# Substitutions in a minibinder against molybdenum cofactor biosynthesis protein B

The target is molybdenum cofactor biosynthesis protein B from Planctomycetota.

Target sequence: MNQPNSDTQCGCPDVDPAQGIRVAVITLSDTRGKAEDRSGDRIVSLLEEAGHSVAKRMILKDDSEPLAKLLRDLAEDDALDAVITTGGTGIAPRDMAVDVIESVLDVTLPGFGEHFRAISIAEIGPKAMLSRATAGRMKSKVIFALPGSTGAVTTGMSQCVLPILRHAVSLASR

Starting binder, the first template: MRRVVYEVVFKDVKNFPEEFNRRARIAARIAEAIAELLGASKYTVLAEGYPDDDGELRDGRITIWIDDENIKEIKE

Predicted complex (target, then binder):
């Protein structure tokens, strides 16, 4: 497969070498009085370790109302390939993230949630069934919705998202 | 009506991935302090990175919004 310009590896602005996936990370926080976003930090760290970049980070505190509009705006952002959310995937009355995300998806990937829960059962047992982690395509972008705990994002990123991220983005952009 | 309660622009930042995320973490702490000061329970933090003239992410902006209807100290 030919590269656009194989003779440039420096930070030259006229060069567009093969690069990682450009990701927006959205944290849906419901923890009162806490500013820490350990799960968002973990997602960012894992993405950068895998050669991807995070050009946007968002924290929505106790307010899922703007999520649908933010996702639609991100779908139109040509500087982004994927969106990863953390939080709001349980069954509590305030856990609205999955419902909002699925309402804006063109295509849902049921196998993502199935795989995530299967792996999670090995780690935390049947409680994994209470998580509604999901993924799908919105226009030419891929969205992954993960639970809010640091353990869940570590498992979800390492074993579900990262292994398929480049391929999923390639398929969504066709 | 959403109100921008904090905004900072930074340019030519060295070690951008680490600094961008460090500043985003600081912004989250600022947002909590502002929300506490204003009696608000909801807010949004947005951290954005931009490429500079040579295409590298070295510039950025952080904004914090709070809806007026969630601010007990402000009547506007």
């Amino acid at each position: 497969m030919n590269q656009p310009n194989s003779d440039t590896q420096c930070g030259c602005p006229d060069v567009d070498p093969a690069q990682g996936i450009r990701v927006a990370v959205i944290t849906l926080s419901d923890t009162r009085g806490k500013a820490e976003d350990r799960s968002g930090d973990r997602i960012v760290s894992l993405l950068e370790e895998a050669g991807h970049s995070v050009a946007k980070r968002m924290i929505l505190k106790d307010d899922s109302e703007p999520l649908a509009k933010l996702l639609r705006d991100l779908a139109e952002d040509d500087a982004l390939d994927a969106v990863i959310t953390t939080g709001g995937t349980g069954i509590a009355p305030r856990d609205m993230a999955v419902d909002v995300i699925e309402s804006v998806l063109d295509v849902t990937l049921p196998g993502f949630g199935e795989h995530f829960r299967a792996i999670s059962i090995a780690e935390i047992g049947p409680k994994a069934m209470l998580s509604r982690a999901t993924a799908g395509r919105m226009k030419s972008k891929v969205i992954f919705a993960l639970p809010g705990s640091t353990g869940a994002v570590t498992t979800g990123m390492s074993q579900c998202v990262l292994p398929i991220l480049r391929h999923a983005v390639s398929l969504a952009s066709r | 009506m959403r109100r921008v309660v904090y905004e900072v622009v930074f340019k030519d930042v060295k070690n951008f991935p680490e600094e961008f995320n460090r500043r985003a973490r600081i912004a989250a702490r600022i947002a909590e302090a502002i929300a506490e000061l204003l009696g608000a329970s909801k807010y949004t933090v947005l951290a954005e990175g931009y490429p500079d003239d040579d295409g590298e992410l070295r510039d950025g902006r952080i904004t914090i919004w709070i809806d007026d209807e969630n601010i007990k100290e402000i009547k506007e």

All structures and binding changes here are computational predictions, not measurements.

Variant 1. After changing arginine 2 to glutamate and glutamate 32 to asparagine, the binder is predicted to bind more loosely. Glu32 lay against the target's Gly33–Ala35 loop and formed a salt bridge with its Lys61, whereas neutral Asn32 only grazes the target. Glu2 also loses the arginine's contact with target Pro66. Either loss could matter, and the template stays.

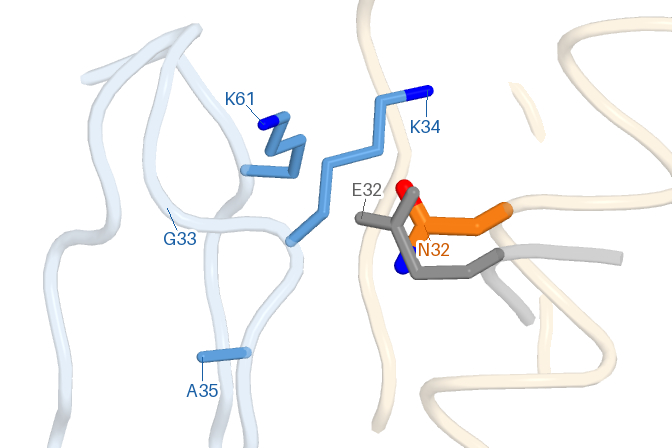
Glutamate 32 to asparagine near target Gly33, Lys34, Ala35 and Lys61, with the old side chain gray, the new one orange and target residues blue. Only one of the repeated predictions is pictured each time, with dashes for its possible hydrogen bonds; only those that persist from model to model count as bonds in the text.

Variant 2. Changing glutamate 32 to lysine and glutamate 48 to methionine hurts predicted binding badly. These glutamates paired with target Lys61 and Lys56, respectively. Removing both salt bridges is a plausible cause, but the variant has no reliably modelled placement in which to check this. It is discarded.

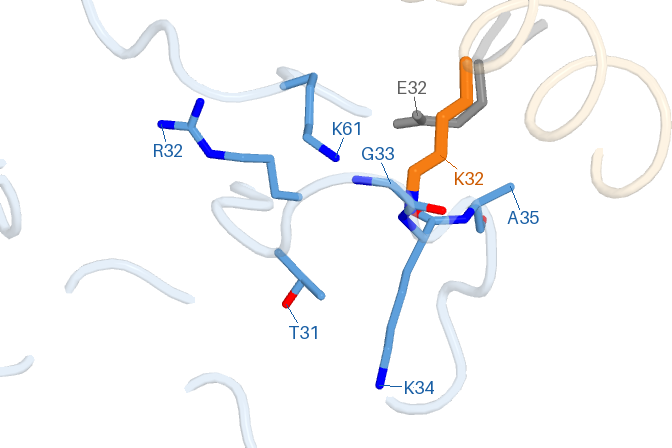
Glutamate 32 to lysine, overlaid on the earlier pose, with target Thr31 to Ala35 and Lys61.

Variant 3. Given alanine 28 to valine and aspartate 53 to asparagine, predicted binding rises. On the binder's helix, Val28 keeps the contact with target Ala35 and also reaches target Ile59, suggesting that its branched side chain fills a small hydrophobic space. Loop position 53 makes no lasting contact in either form, though its effect cannot be separated out. This variant becomes the template.

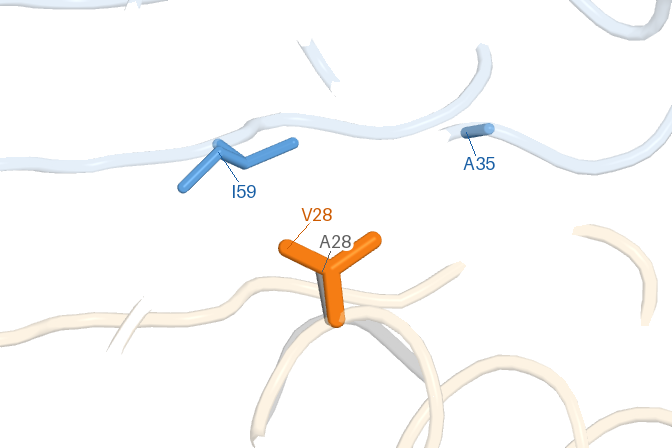
Alanine 28 to valine beside target Ala35 and Ile59.

Variant 4. With lysine 42 to aspartate and alanine 47 to glutamate, the prediction is far worse than for the template, which is kept. Lys42 lay against target Asp62 and Ser64, while Ala47, in the binder's second strand, made a backbone hydrogen bond with target Arg57. No dependable pose emerges, so repulsion from Asp62 and disturbed strand pairing remain conjectures.

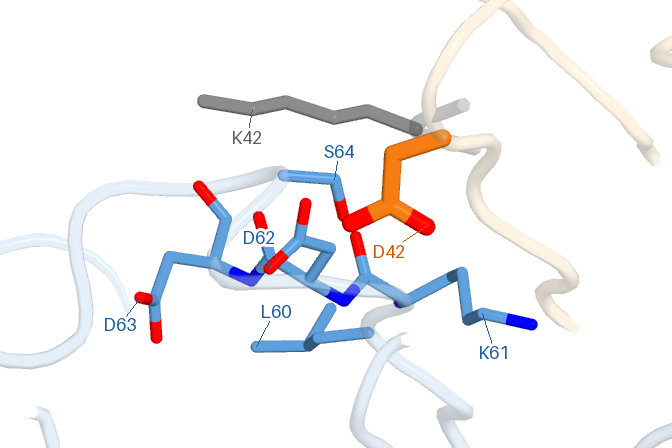
Lysine 42 to aspartate, overlaid on the earlier pose, with target Leu60 to Ser64.

Variant 5. Once phenylalanine 20 to tyrosine and lysine 42 to valine are introduced, predicted binding becomes much weaker. Tyr20 gains contacts with target Arg57 and Ile59, including a hydrogen bond to the latter's backbone, while Val42 only brushes target Lys61. However, the binder shifts, breaking its Asn21 hydrogen bond to target Glu48 and its Glu32 salt bridge. These losses may outweigh the gains, and the template stays.

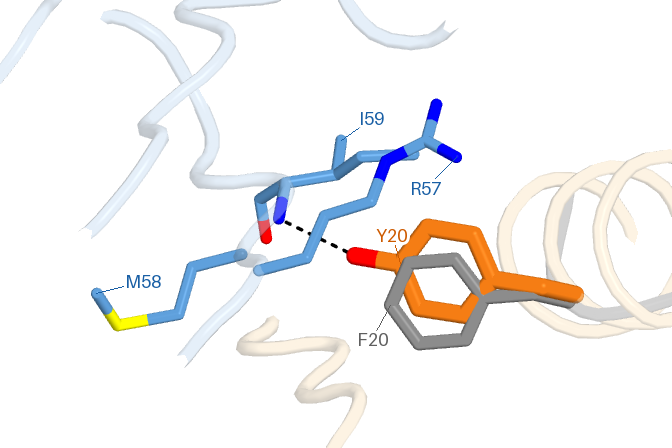
Phenylalanine 20 to tyrosine by target Arg57, Met58 and Ile59, with the old binder overlaid on the new pose.

Variant 6. After alanine 24 to tyrosine and lysine 42 to alanine, the binder is predicted to bind more tightly. Ala24 hardly reached target Arg57; the tyrosine lies against both Arg57 and Asp37 and hydrogen-bonds to the aspartate. A ring with a polar tip seems well suited to this charged patch. Ala42 rests on target Lys61 and may also contribute. Both substitutions enter the template.

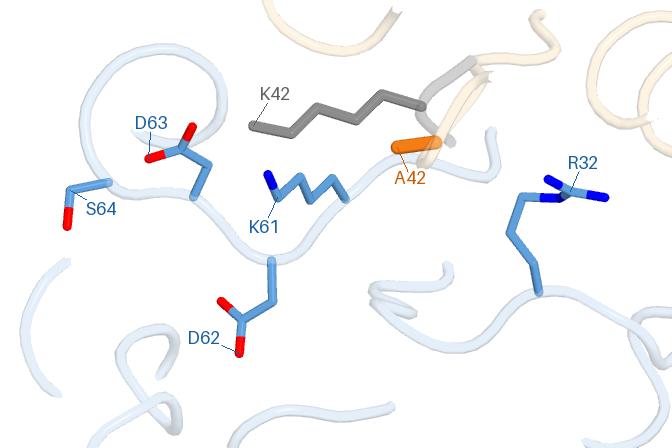
Lysine 42 to alanine with target Arg32 and Lys61 to Ser64.

Variant 7. Changing arginine 29 to glutamate and glutamate 32 to lysine hurts predicted binding. Glu29 retains little of the arginine's packing on target Ala35. Lys32 touches target Lys34 and Ala35 but gives up the glutamate's hydrogen bond to the Gly33 backbone. The helix probably holds this loop less well, and the variant is dropped.

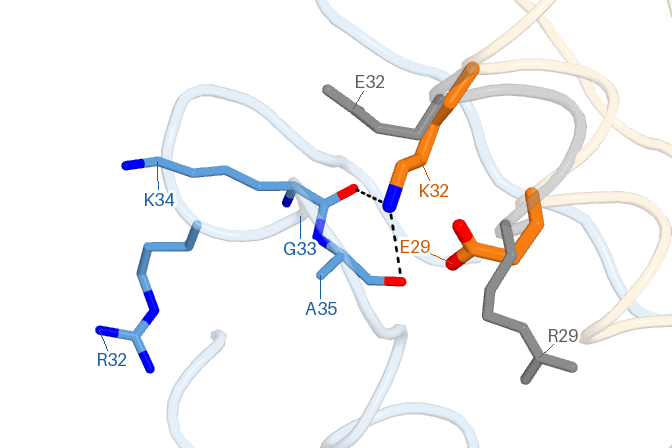
Glutamate 32 to lysine and arginine 29 to glutamate along target Arg32 to Ala35.

Variant 8. Given alanine 40 to tyrosine and asparagine 70 to tryptophan, predicted binding drops. The backbone of Ala40 hydrogen-bonded to target Arg32, and Asn70 skimmed target Lys61. The binder now docks differently, with neither loop aromatic holding a contact, perhaps because the original arrangement cannot accommodate their bulk. The template is unchanged.

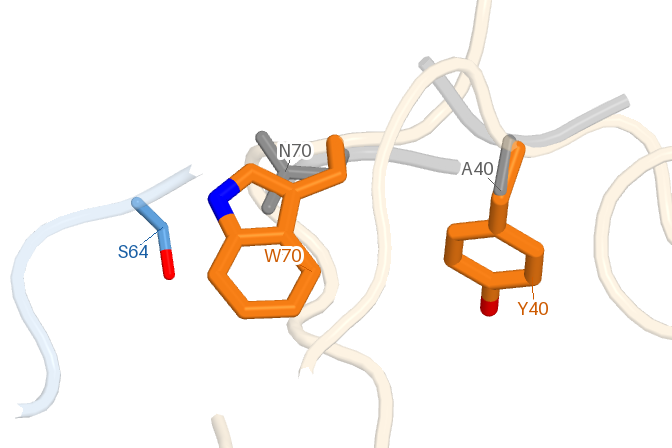
Asparagine 70 to tryptophan and alanine 40 to tyrosine, with target Ser64 and the old binder overlaid on the new pose.

Variant 9. With valine 28 to methionine and valine 45 to phenylalanine, the prediction falls far below the template's. Val28 sat on target Ala35 and Glu36, and Val45 paired its backbone with target Ile59. In a different pose, Phe45 pairs with target Lys61 instead, which Met28 scarcely reaches. Larger side chains may force the strands out of register. Both valines stay.

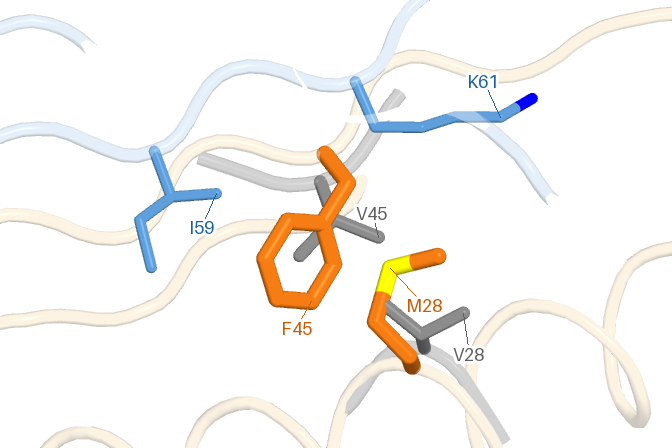
Valine 45 to phenylalanine and valine 28 to methionine by target Ile59 and Lys61, with the old binder overlaid on the new pose.

Variant 10. Once valine 28 to threonine and leucine 46 to glutamine are introduced, predicted binding is neither clearly tighter nor weaker. Threonine, similar to valine in shape, touches target Ile59 and hydrogen-bonds to the Ala35 backbone. Gln46 keeps the leucine's contact with target Met58 but loses Lys56. Gains and losses may balance, and the template stays.

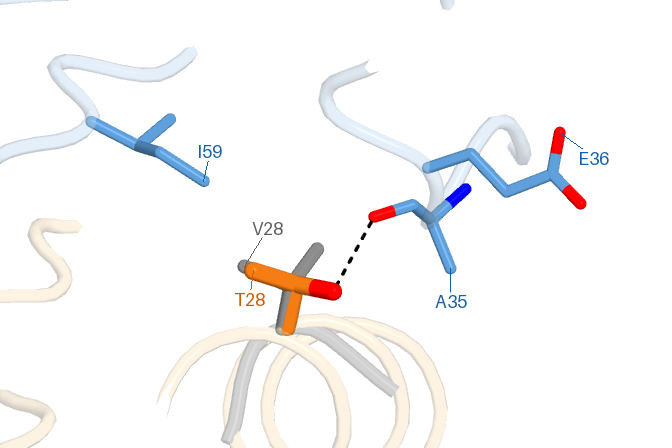
Valine 28 to threonine with target Ala35, Glu36 and Ile59.

Variant 11. After glycine 49 to alanine and proline 51 to arginine, the binder is expected to bind about as before. Ala49 preserves the backbone hydrogen bond with target Ala55 and adds packing there, so a methyl group appears to fit. Arg51 only grazes target Ser53, and binder Asn21 loses its bond to target Arg57. Neither substitution is kept.

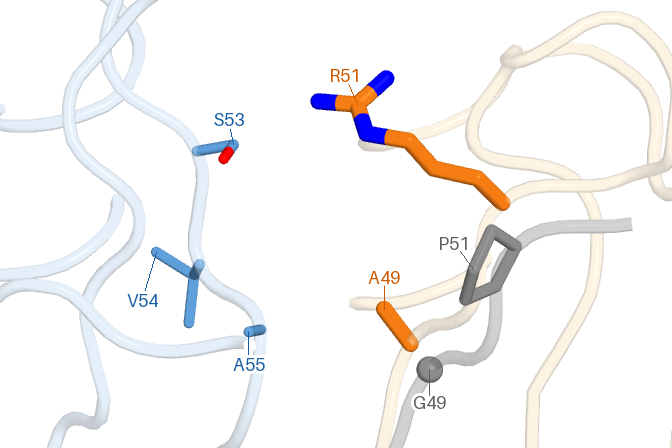
Glycine 49 to alanine and proline 51 to arginine near target Ser53, Val54 and Ala55.

Variant 12. Changing alanine 35 to histidine and leucine 57 to phenylalanine hurts predicted binding severely. His35 loses the alanine's faint contact with target Arg32, and Phe57 meets target Val54 and Arg57 where leucine met Ala55. The binder shifts, and its Arg25, Val28 and Arg29 all lose contacts, suggesting that added bulk displaces the helix. The template stays.

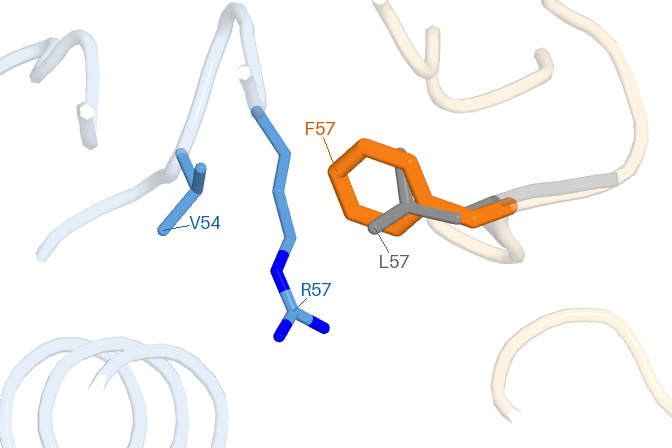
Leucine 57 to phenylalanine by target Val54 and Arg57, with the old binder overlaid on the new pose.

Variant 13. Given phenylalanine 20 to tryptophan and glycine 49 to phenylalanine, predicted binding drops sharply. Phe49 keeps the backbone bond to target Ala55 and reaches Val54 and Arg57, but Trp20 loses its predecessor's contact with that arginine. Binder Tyr24 leaves target Asp37, and Asn21 releases target Glu48. The two large rings may crowd the helix away, and neither is retained.

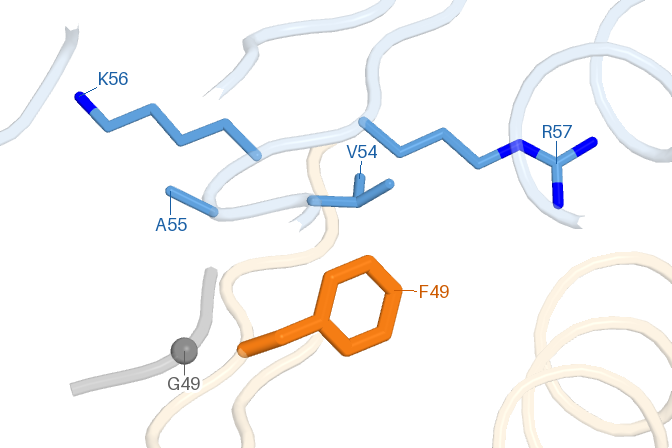
Glycine 49 to phenylalanine with target Val54 to Arg57.

Variant 14. With phenylalanine 20 to tryptophan and tyrosine 43 to tryptophan, the prediction is worse than the template's. Tyr43 made only glancing contacts, whereas Trp43 packs on target Ala35, Ile59 and Lys61 and adds backbone hydrogen bonds. Yet Trp20 again misses target Arg57, and binder Val28 and Arg29 lose packing, which may cancel the benefit. The variant is set aside.

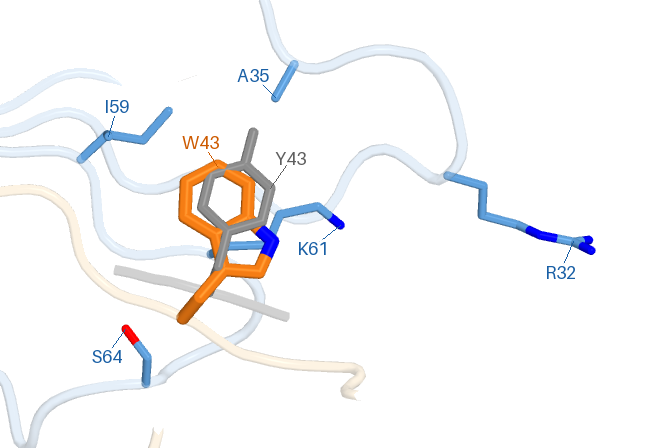
Tyrosine 43 to tryptophan among target Arg32, Ala35, Ile59, Lys61 and Ser64.

Variant 15. Once threonine 44 to arginine and glycine 49 to alanine are introduced, predicted binding becomes far weaker. Thr44 rested on target Met58 and Leu60, but Arg44 finds no stable partner. The binder docks differently, with Ala49 pairing to target Arg57 and Ile59 instead of Ala55. Since Ala49 was tolerated in variant 11, the arginine is the likelier cause. The template stays.

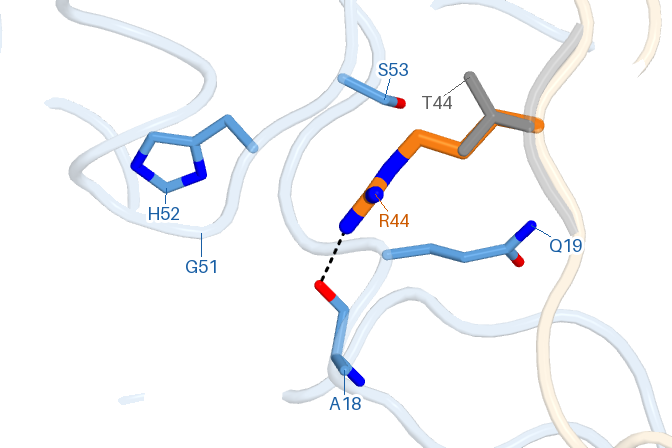
Threonine 44 to arginine, with target Ala18, Gln19 and Gly51 to Ser53 and the old binder overlaid on the new pose.

Variant 16. After tyrosine 24 to arginine and arginine 25 to glutamine, the binder is predicted to bind much more loosely. The original pair engaged target Asp37, Arg57 and Asp41. In a new pose, both replacements hydrogen-bond to the target's Ala35 backbone, apparently a poor exchange for those contacts. The variant is discarded.

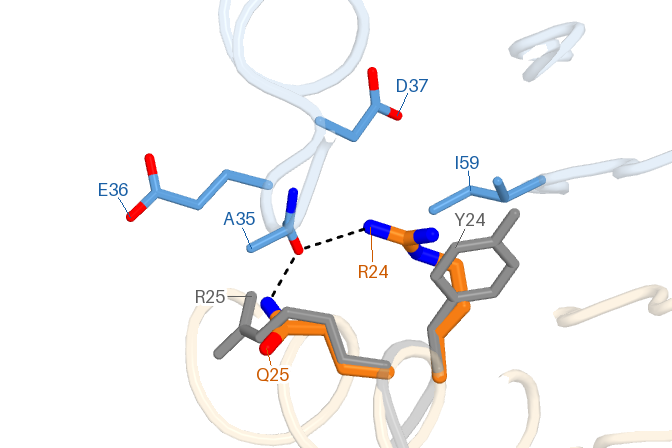
Tyrosine 24 to arginine and arginine 25 to glutamine by target Ala35 to Asp37 and Ile59, with the old binder overlaid on the new pose.

Variant 17. Changing threonine 44 to arginine and leucine 57 to isoleucine hurts predicted binding greatly. Arg44 again loses the threonine's packing, and Ile57 leaves target Ala55, only brushing Met58 and Leu60 as the binder shifts. Both Arg44 variants suggest that a long, charged side chain suits the hydrophobic Met58–Leu60 surface poorly. The template stays.

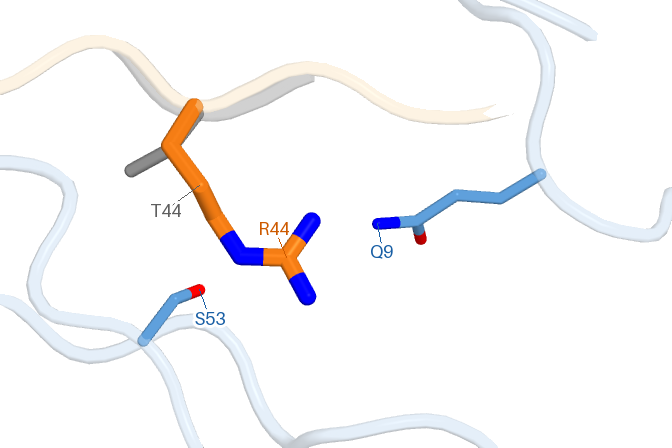
Threonine 44 to arginine, with target Gln9 and Ser53 and the old binder overlaid on the new pose.

The best design is variant 6, predicted to bind far better than the start, with a confidently modelled interface. It carries alanine 24 to tyrosine, alanine 28 to valine, lysine 42 to alanine and aspartate 53 to asparagine.

Final sequence: MRRVVYEVVFKDVKNFPEEFNRRYRIAVRIAEAIAELLGASAYTVLAEGYPDNDGELRDGRITIWIDDENIKEIKE

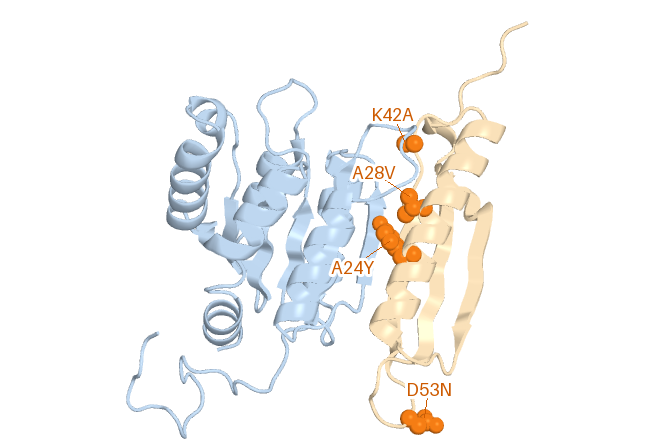
The final complex, with the target pale blue, the binder pale orange and side chains that differ from the start as orange spheres.

The predictions favor a binder strand whose positions 45, 47 and 49 pair through the backbone with target Ile59, Arg57 and Ala55. They favor compact residues here: valine at 45, alanine at 47, and glycine or alanine at 49. Binder Thr44 and Leu46 cover target Met58, Glu48 offers an opposite charge to target Lys56, and the nearby loops suit Ala42 and Leu57.

On the binder's helix, they favor Phe20 against target Arg57, Asn21 bonding to target Glu48 and Arg57, Tyr24 reaching target Asp37, and Arg25 by target Asp41. A small branched residue at 28, together with Arg29 and Glu32, holds the target loop around Ala35.

The predictions argue against arginine at 44, lysine at 32, larger rings at 20, and bulk that disturbs the strand pairing, although every substitution was tested with a partner. New local contacts are seldom favored when they displace the rest of the interface.